The target is the ribonuclease VapC: MPAIDTNVLVRYLIADDRKQFETAKQFIEEAITNEALFIPVSVSVELEWVLRSLYEVKKAMIITTFNRLLEAREIEFQEESAIEIALSLYADNNADFADCLHIASAQTQGRVPLVTLDRKASRIEGAKLLV

The starting binder is a nanobody, numbered sequentially along its chain: EVQLVESGGGVVQPGRSLRLSCAASGFTFGFSSMHWVRQAPGKGLEWIGNINLLDNTDYNPSLKSLVTISRDDSTNTLYLQMNSLRAEDTAIYYCAREGDYTVELGYWGKGTLVTVSS

Here is the predicted structure of the unmutated complex.
Amino acid sequence: MPAIDTNVLVRYLIADDRKQFETAKQFIEEAITNEALFIPVSVSVELEWVLRSLYEVKKAMIITTFNRLLEAREIEFQEESAIEIALSLYADNNADFADCLHIASAQTQGRVPLVTLDRKASRIEGAKLLV
Amino acid sequence: EVQLVESGGGVVQPGRSLRLSCAASGFTFGFSSMHWVRQAPGKGLEWIGNINLLDNTDYNPSLKSLVTISRDDSTNTLYLQMNSLRAEDTAIYYCAREGDYTVELGYWGKGTLVTVSS
């Protein structure tokens, strides 16, 4: 089960270079058809940031994109439960995705509260503002 | 097995709108780039446009003002909205998916006939 780097996912999703897109498509479709594809949790964090910051993809579409990836049975996310919780928190709150994932990871590991200086993140159950 | 089934074709008056559907099965629909193509009587295939995983659409420049492509992952359905239909829009409309390991179209529906006639 190979792992995928953020730049391969970006080339496939954005498709801004035809040659690199075709190479990414061939790899991803072969992995999905014949075995599984692994997404490290650090890649999930970087993917959200790249889509939002570099390509100006809207929050709702980022959430949709992750849900589409999660629905592919041959795609395995590291900390998948935390990713799913983070997407739900992200949809319902004003905190950044990375903060939502930090909180979700703390929750799934039984290590709450997440202590933060971010007021928006601190409003989420499982987070606490450092005063 | 990949299956694509178009519906919603029929006879429509000029100036009216029509929405075509494509029911998809046998692959992960939300993780696929989907296309619409048409063929007018006696003509070659004309690419209409596509929609990617980010719901970004790309259209044939000659049709861009006429059409909108969308999709619904909950029903595995691709849509083509066509507005201000003209007689020259009479065609068989196909939905299509790229072939395995290629950007060339490799999986096609049987098509649905749209006839624009007064």

All structures and changes in binding described here come from computation, not measurement.

The binder's Ser33, in CDR1, has no lasting contact with the target. What does changing serine 33 to methionine do?

Prediction: The mutant ranks better and becomes the parent, the design on which further replacements are made. Met33 rests against the target's Phe21, so the longer, nonpolar side chain probably helps by covering an aromatic surface that serine cannot reach.

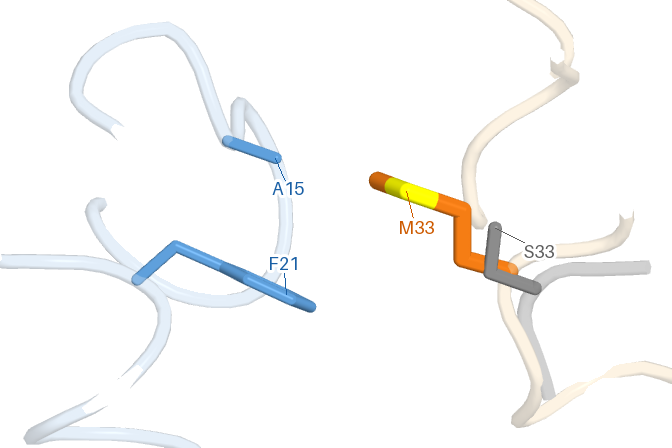
Serine 33 to methionine, with the old side chain gray, the new one orange, and target Ala15 and Phe21 blue. Throughout, dashed lines are the polar contacts of just the one model drawn; some don't hold up in repeat predictions, and the text doesn't count them.

In CDR2, the binder's Leu54 lies against target Leu13, Ile14 and Thr65. How does leucine 54 to alanine fare?

Prediction: The modelled interaction gets weaker, and the parent stays. Ala54 only grazes the target, and the binder's Asn52 loses a hydrogen bond to the backbone of target Ile14. A methyl group seems too small for this largely nonpolar patch.

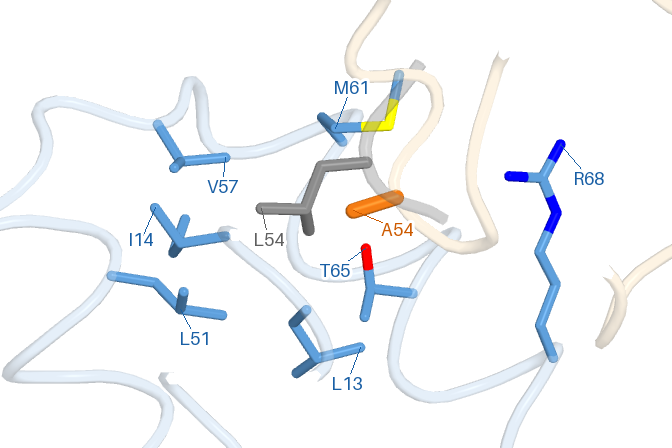
Leucine 54 to alanine, with target Leu13, Ile14, Met61, Thr65 and Arg68.

Next door, the binder's Leu53 touches target Tyr12 and Leu13, while its backbone hydrogen-bonds to target Arg68. What follows from leucine 53 to glutamine?

Prediction: The mutant is inferior by the score and is dropped. Gln53 keeps the Tyr12 and Arg68 contacts and adds a hydrogen bond to Tyr12, but leaves Leu13, and binder Phe31 parts from target Ile32. The new bond apparently does not repay the lost nonpolar contact.

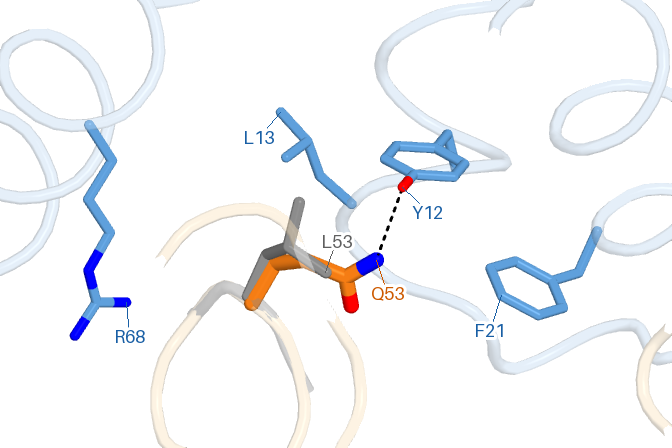
Leucine 53 to glutamine, with target Tyr12, Leu13, Phe21 and Arg68.

The binder's Tyr101, in CDR3, lies along target Gln26, Glu29 and Glu30. It hydrogen-bonds to target Thr33 and, through its backbone, to Gln26 and Glu29. Does tyrosine 101 to histidine change the ranking?

Prediction: It stays about the same, and the parent keeps tyrosine. His101 gives up Gln26 and Thr33 but still lies against Glu29 and Glu30, with the backbone bond to Glu29 intact. A smaller ring appears able to do the essential work on this helix.

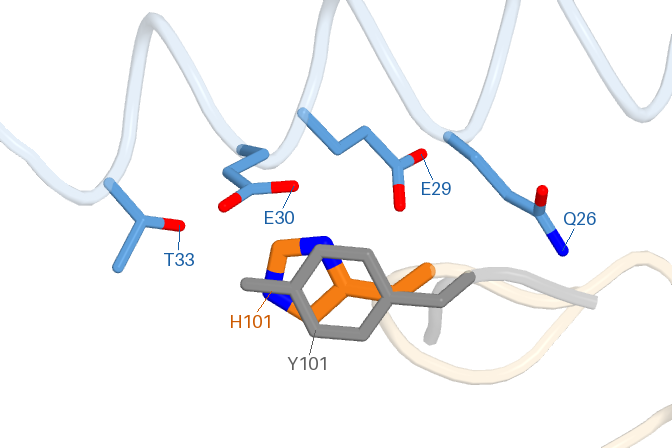
Tyrosine 101 to histidine, with target Gln26, Glu29, Glu30 and Thr33.

What about tyrosine 101 to threonine, which puts a short, branched side chain where the binder's ring meets that helix?

Prediction: Predicted affinity falls, so tyrosine remains. Thr101 merely brushes target Lys25, and binder Val103 loses contact with target Phe21. Taken with the histidine result, this suggests that a flat ring matters more here than a hydroxyl group.

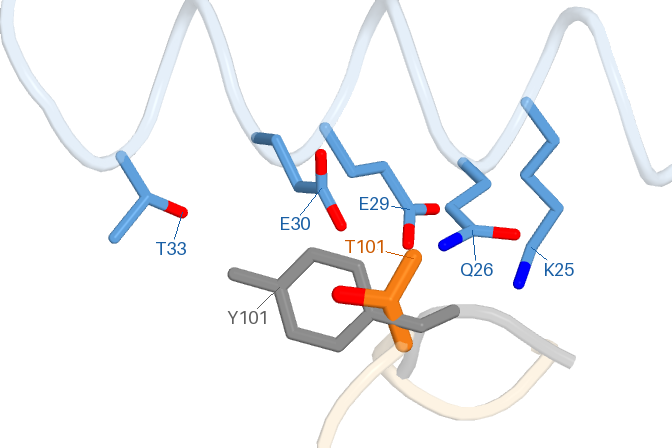
Tyrosine 101 to threonine, with target Lys25, Gln26, Glu29, Glu30 and Thr33.

The binder's Asp100, also in CDR3, sits near another negative charge, target Glu29. What is the effect of aspartate 100 to threonine?

Prediction: Predicted affinity is essentially unchanged, and the replacement is not kept. Thr100 makes only glancing contact with target Glu29 and Thr33. The repulsion it removes may have cost little to begin with.

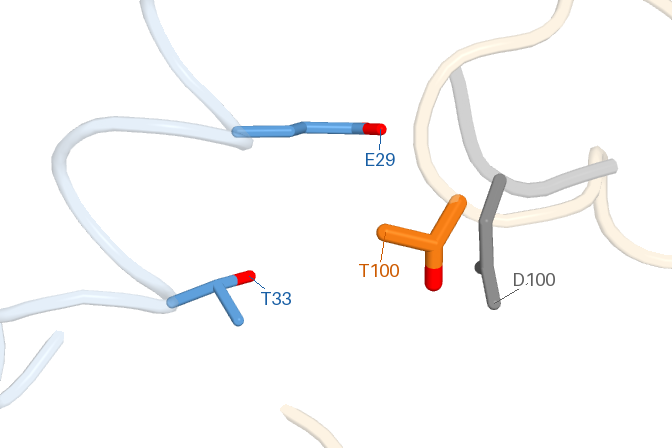
Aspartate 100 to threonine, with target Glu29 and Thr33.

In the parent's CDR3, Glu98 is in faint contact with target Phe21 and Lys25. How does glutamate 98 to serine compare?

Prediction: The mutant ranks far worse and is set aside. It cannot be placed reliably on the target, so its contacts are unknown. Glutamate's light contacts do not explain so large a loss; it may help shape CDR3 or offset the positive charge of Lys25.

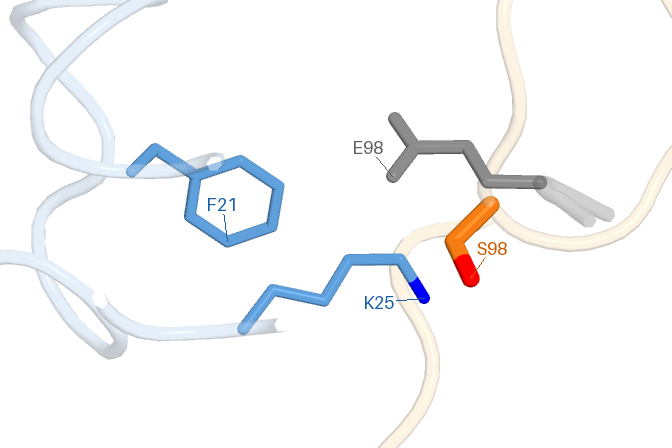
Glutamate 98 to serine, with the mutant laid onto the parent's pose beside target Phe21 and Lys25.

The binder's Leu53 spans target Tyr12 and Leu13. What happens with a larger nonpolar side chain, leucine 53 to tryptophan?

Prediction: The modelled interaction weakens, and leucine stays. Trp53 meets target Leu13, Thr65, Arg68 and Leu69 but no longer Tyr12, and binder Leu54 gains target Met61. Meanwhile binder Phe31 loses its packing against target Tyr12, Ile28 and Ile32. The bulky ring probably makes its new contacts at its neighbour's expense.

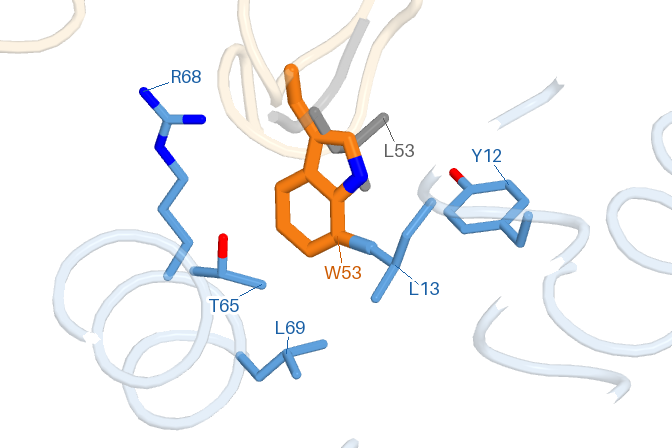
Leucine 53 to tryptophan, with target Tyr12, Leu13, Thr65, Arg68 and Leu69.

The parent still has Leu54 against target Leu13, Ile14 and Thr65. Where does leucine 54 to valine rank?

Prediction: This mutant is far superior by the score and becomes the parent. Val54 keeps Ile14 and Thr65, and its neighbours gain contacts: binder Met33 with target Ala15, binder Asn52 with target Ile14, and binder Leu53 with target Leu13 through a hydrogen bond between backbones. Binder Phe31 loses its backbone bond to target Tyr12. Valine may let CDR2 settle closer than leucine does, while filling space that alanine leaves empty.

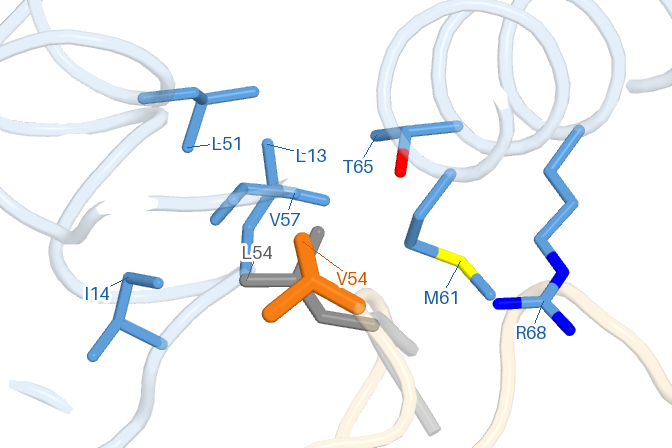
Leucine 54 to valine, with target Leu13, Ile14, Met61, Thr65 and Arg68.

The binder's Asn52, in CDR2, now touches target Ile14 and hydrogen-bonds to its backbone. What does asparagine 52 to leucine bring?

Prediction: Computed affinity falls, and asparagine is retained. Leu52 contacts target Ile14 and Ala15, but its side chain cannot hydrogen-bond. Despite gains elsewhere, binder Leu53 loses its backbone bond to target Leu13, and binder Val54 leaves Ile14. Asparagine's amide likely holds the loop in register.

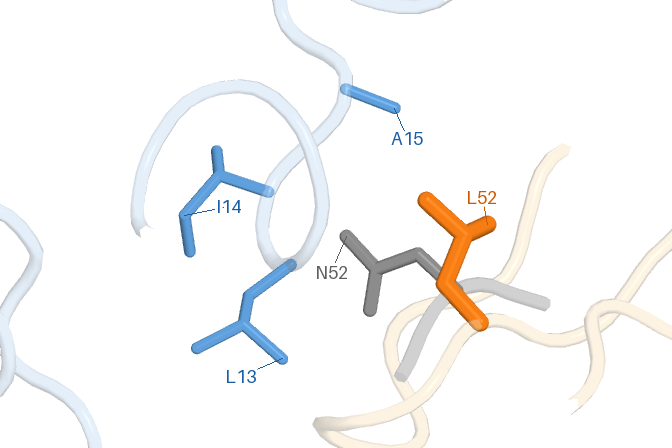
Asparagine 52 to leucine, with target Leu13, Ile14 and Ala15.

In this parent, Glu98 rests against target Phe21. How does glutamate 98 to tyrosine turn out?

Prediction: The modelled interaction gets much weaker, so the parent stands. Tyr98 only skims target Tyr12, Lys25 and Glu29, while binder Tyr101 loses its backbone bonds to target Gln26 and Glu29. Since small and large neutral replacements both fare badly, glutamate's charge may help position CDR3.

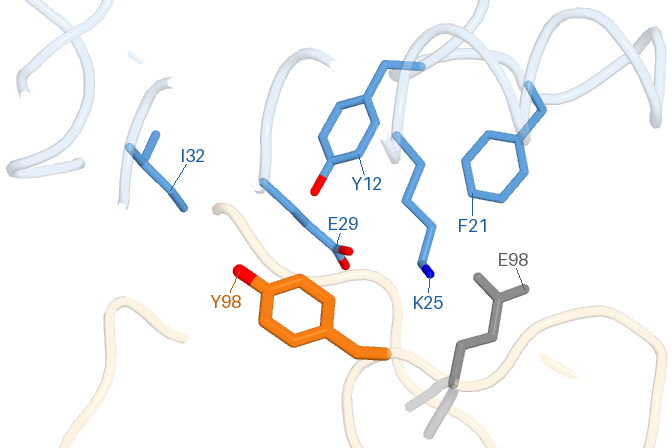
Glutamate 98 to tyrosine, with target Tyr12, Phe21, Lys25 and Glu29.

The binder's Asp55, in CDR2, lies against target Met61 and forms a salt bridge with target Arg68. What comes of aspartate 55 to glycine?

Prediction: Predicted affinity falls steeply, and the mutant is discarded. Gly55 holds no stable contact, and binder Phe31 trades packing against target Tyr12, Ile28 and Ile75 for Arg68 and Ala72. The lost salt bridge is a plausible cause, though lost packing and added flexibility could contribute.

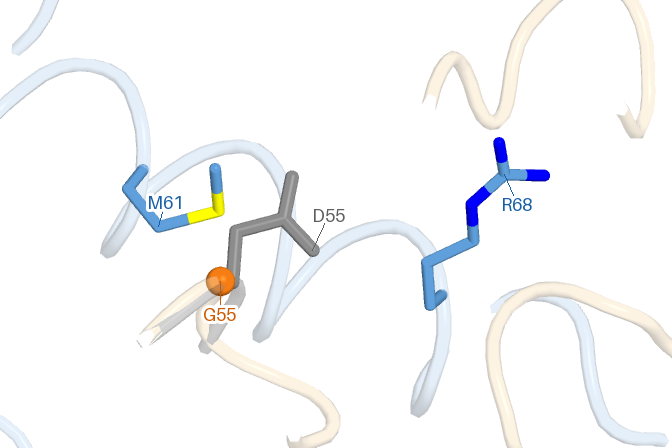
Aspartate 55 to glycine, with target Met61 and Arg68.

In CDR1, the binder's Phe31 nestles among target Tyr12, Ile28, Leu69 and Ile75. How does phenylalanine 31 to leucine fare?

Prediction: Predicted affinity rises, making this the new parent. Leu31 lies against target Arg68 and Leu69, and its backbone hydrogen-bonds to Tyr12. Binder Thr102 gains a backbone bond to target Lys25, although binder Met33 leaves target Ala15. The smaller side chain may give up some packing in return for a better seated backbone.

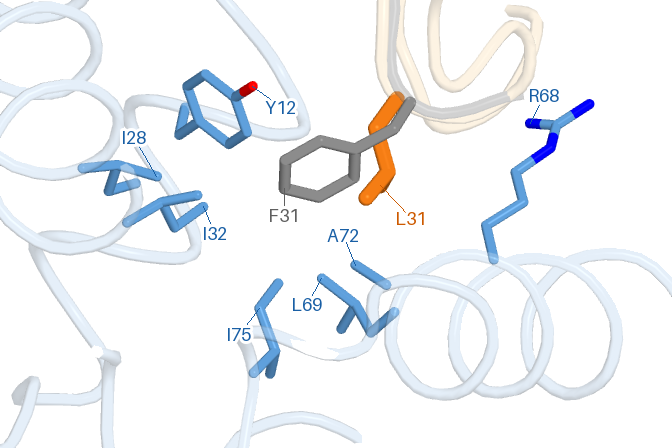
Phenylalanine 31 to leucine, with target Tyr12, Ile28, Arg68, Leu69 and Ile75.

The backbone of the binder's Gly99, in CDR3, hydrogen-bonds to target Lys25. What results from glycine 99 to tyrosine?

Prediction: The mutant is far inferior by the score, and glycine stays. Tyr99 finds no lasting partner, and binder Tyr101 loses its backbone bonds to target Gln26 and Glu29. The loop probably needs glycine's small size or backbone freedom to lie along the helix.

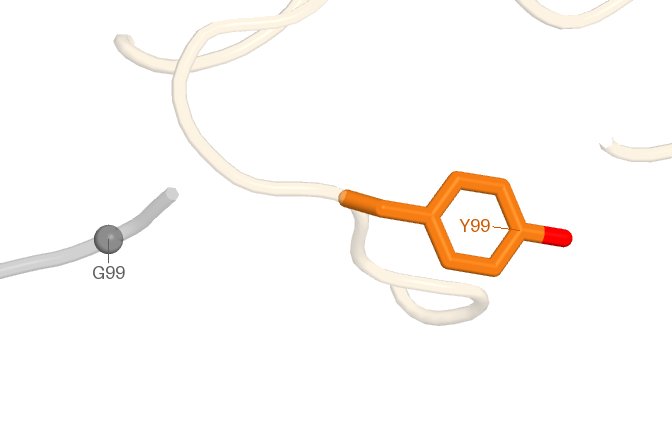
Glycine 99 to tyrosine, with the parent laid onto the mutant's pose and no target residue near enough to draw.

The binder's Asp55 still touches target Met61 and pairs with target Arg68. What does a nonpolar side chain do here, with aspartate 55 to valine?

Prediction: It ranks far worse and is not carried forward. Val55 keeps the Met61 contact without the salt bridge, and binder Leu53 and Thr102 lose their backbone bonds to target Leu13 and Lys25, respectively. Touching Met61 seems insufficient without the charge.

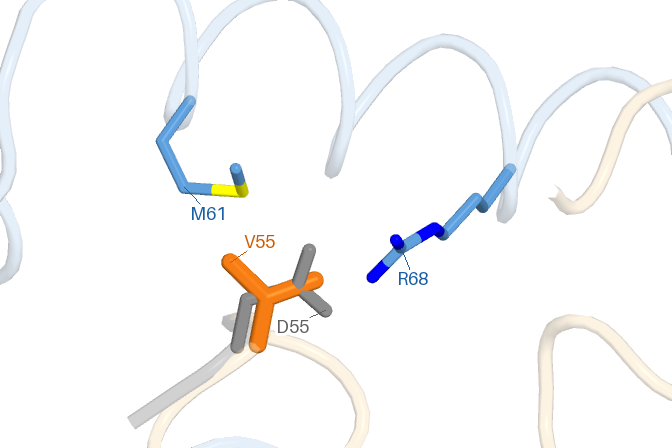
Aspartate 55 to valine, with target Met61 and Arg68.

At the same binder position, beside target Met61 and Arg68, how does aspartate 55 to isoleucine compare with the parent?

Prediction: The modelled interaction is much weaker, and aspartate remains. Ile55 also touches Met61, and the same backbone bonds disappear. Glycine, valine and isoleucine differ in size but all lack the negative charge, which points to the Arg68 salt bridge as the important feature.

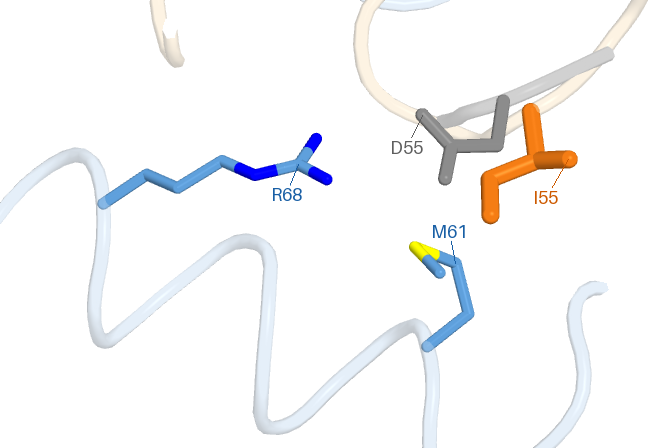
Aspartate 55 to isoleucine, with target Met61 and Arg68.

The binder's Leu53 lies against target Tyr12 and Leu13, with backbone bonds to target Leu13 and Arg68. What is the outcome of leucine 53 to arginine?

Prediction: The two rank about equally, and the parent is kept. Arg53 preserves those contacts and adds hydrogen bonds to Tyr12, but approaches the like charge of target Lys25. Binder Glu98 gains a salt bridge to that lysine, while binder Leu31 loses its bond to Tyr12. Gains and costs probably cancel. Unlike glutamine or tryptophan, arginine keeps its side chain against both Tyr12 and Leu13, which may be why it is tolerated.

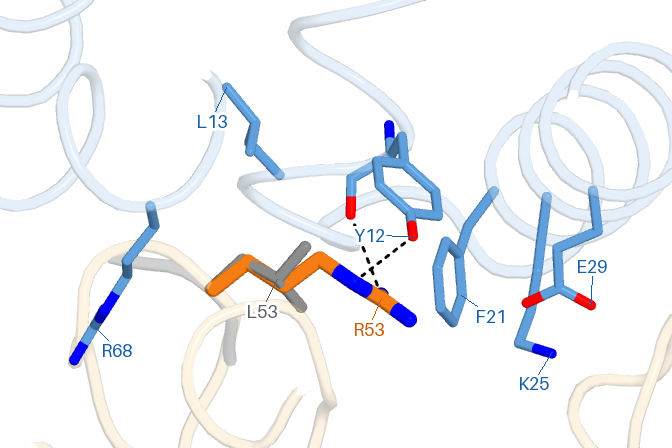
Leucine 53 to arginine, with target Tyr12, Leu13, Lys25 and Arg68.

The best design overall carries serine 33 to methionine, leucine 54 to valine and phenylalanine 31 to leucine. It ranks far better than the start, and its interface is predicted with confidence.

Its sequence is: EVQLVESGGGVVQPGRSLRLSCAASGFTFGLSMMHWVRQAPGKGLEWIGNINLVDNTDYNPSLKSLVTISRDDSTNTLYLQMNSLRAEDTAIYYCAREGDYTVELGYWGKGTLVTVSS

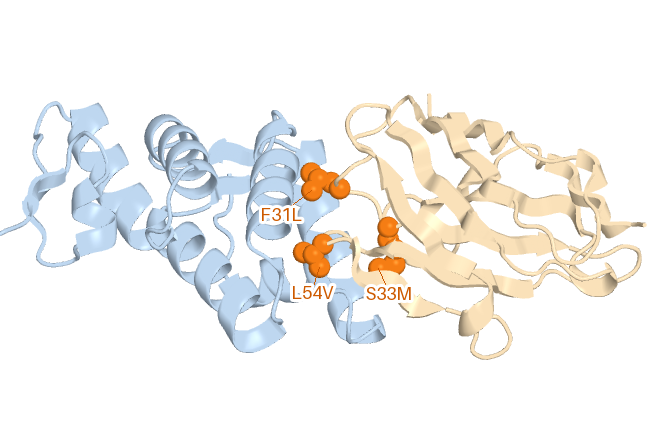
The final complex, with the target pale blue, the binder pale orange, and side chains that differ from the start as orange spheres.

Against VapC, the predictions favor nonpolar side chains of well-matched size in the binder's CDR1 and CDR2: leucine at 31 beside target Arg68 and Leu69, methionine at 33 on target Phe21, and valine at 54 against target Ile14 and Thr65. Position 53 does best when it spans target Tyr12 and Leu13, as leucine and arginine do. Polar anchors flank this patch, with binder Asn52 bonding to the backbone of target Ile14 and binder Asp55 pairing with target Arg68.

In CDR3, the predictions favor glutamate at 98, glycine at 99 and a ring, tyrosine or histidine, at 101, which together appear to hold the loop along the target helix that bears Lys25 and Glu29. They disfavor removing the charge at 55 or 98 and adding bulk at 99 most strongly. Also disfavored are leucine at 52, glutamine or tryptophan at 53, alanine at 54 and threonine at 101.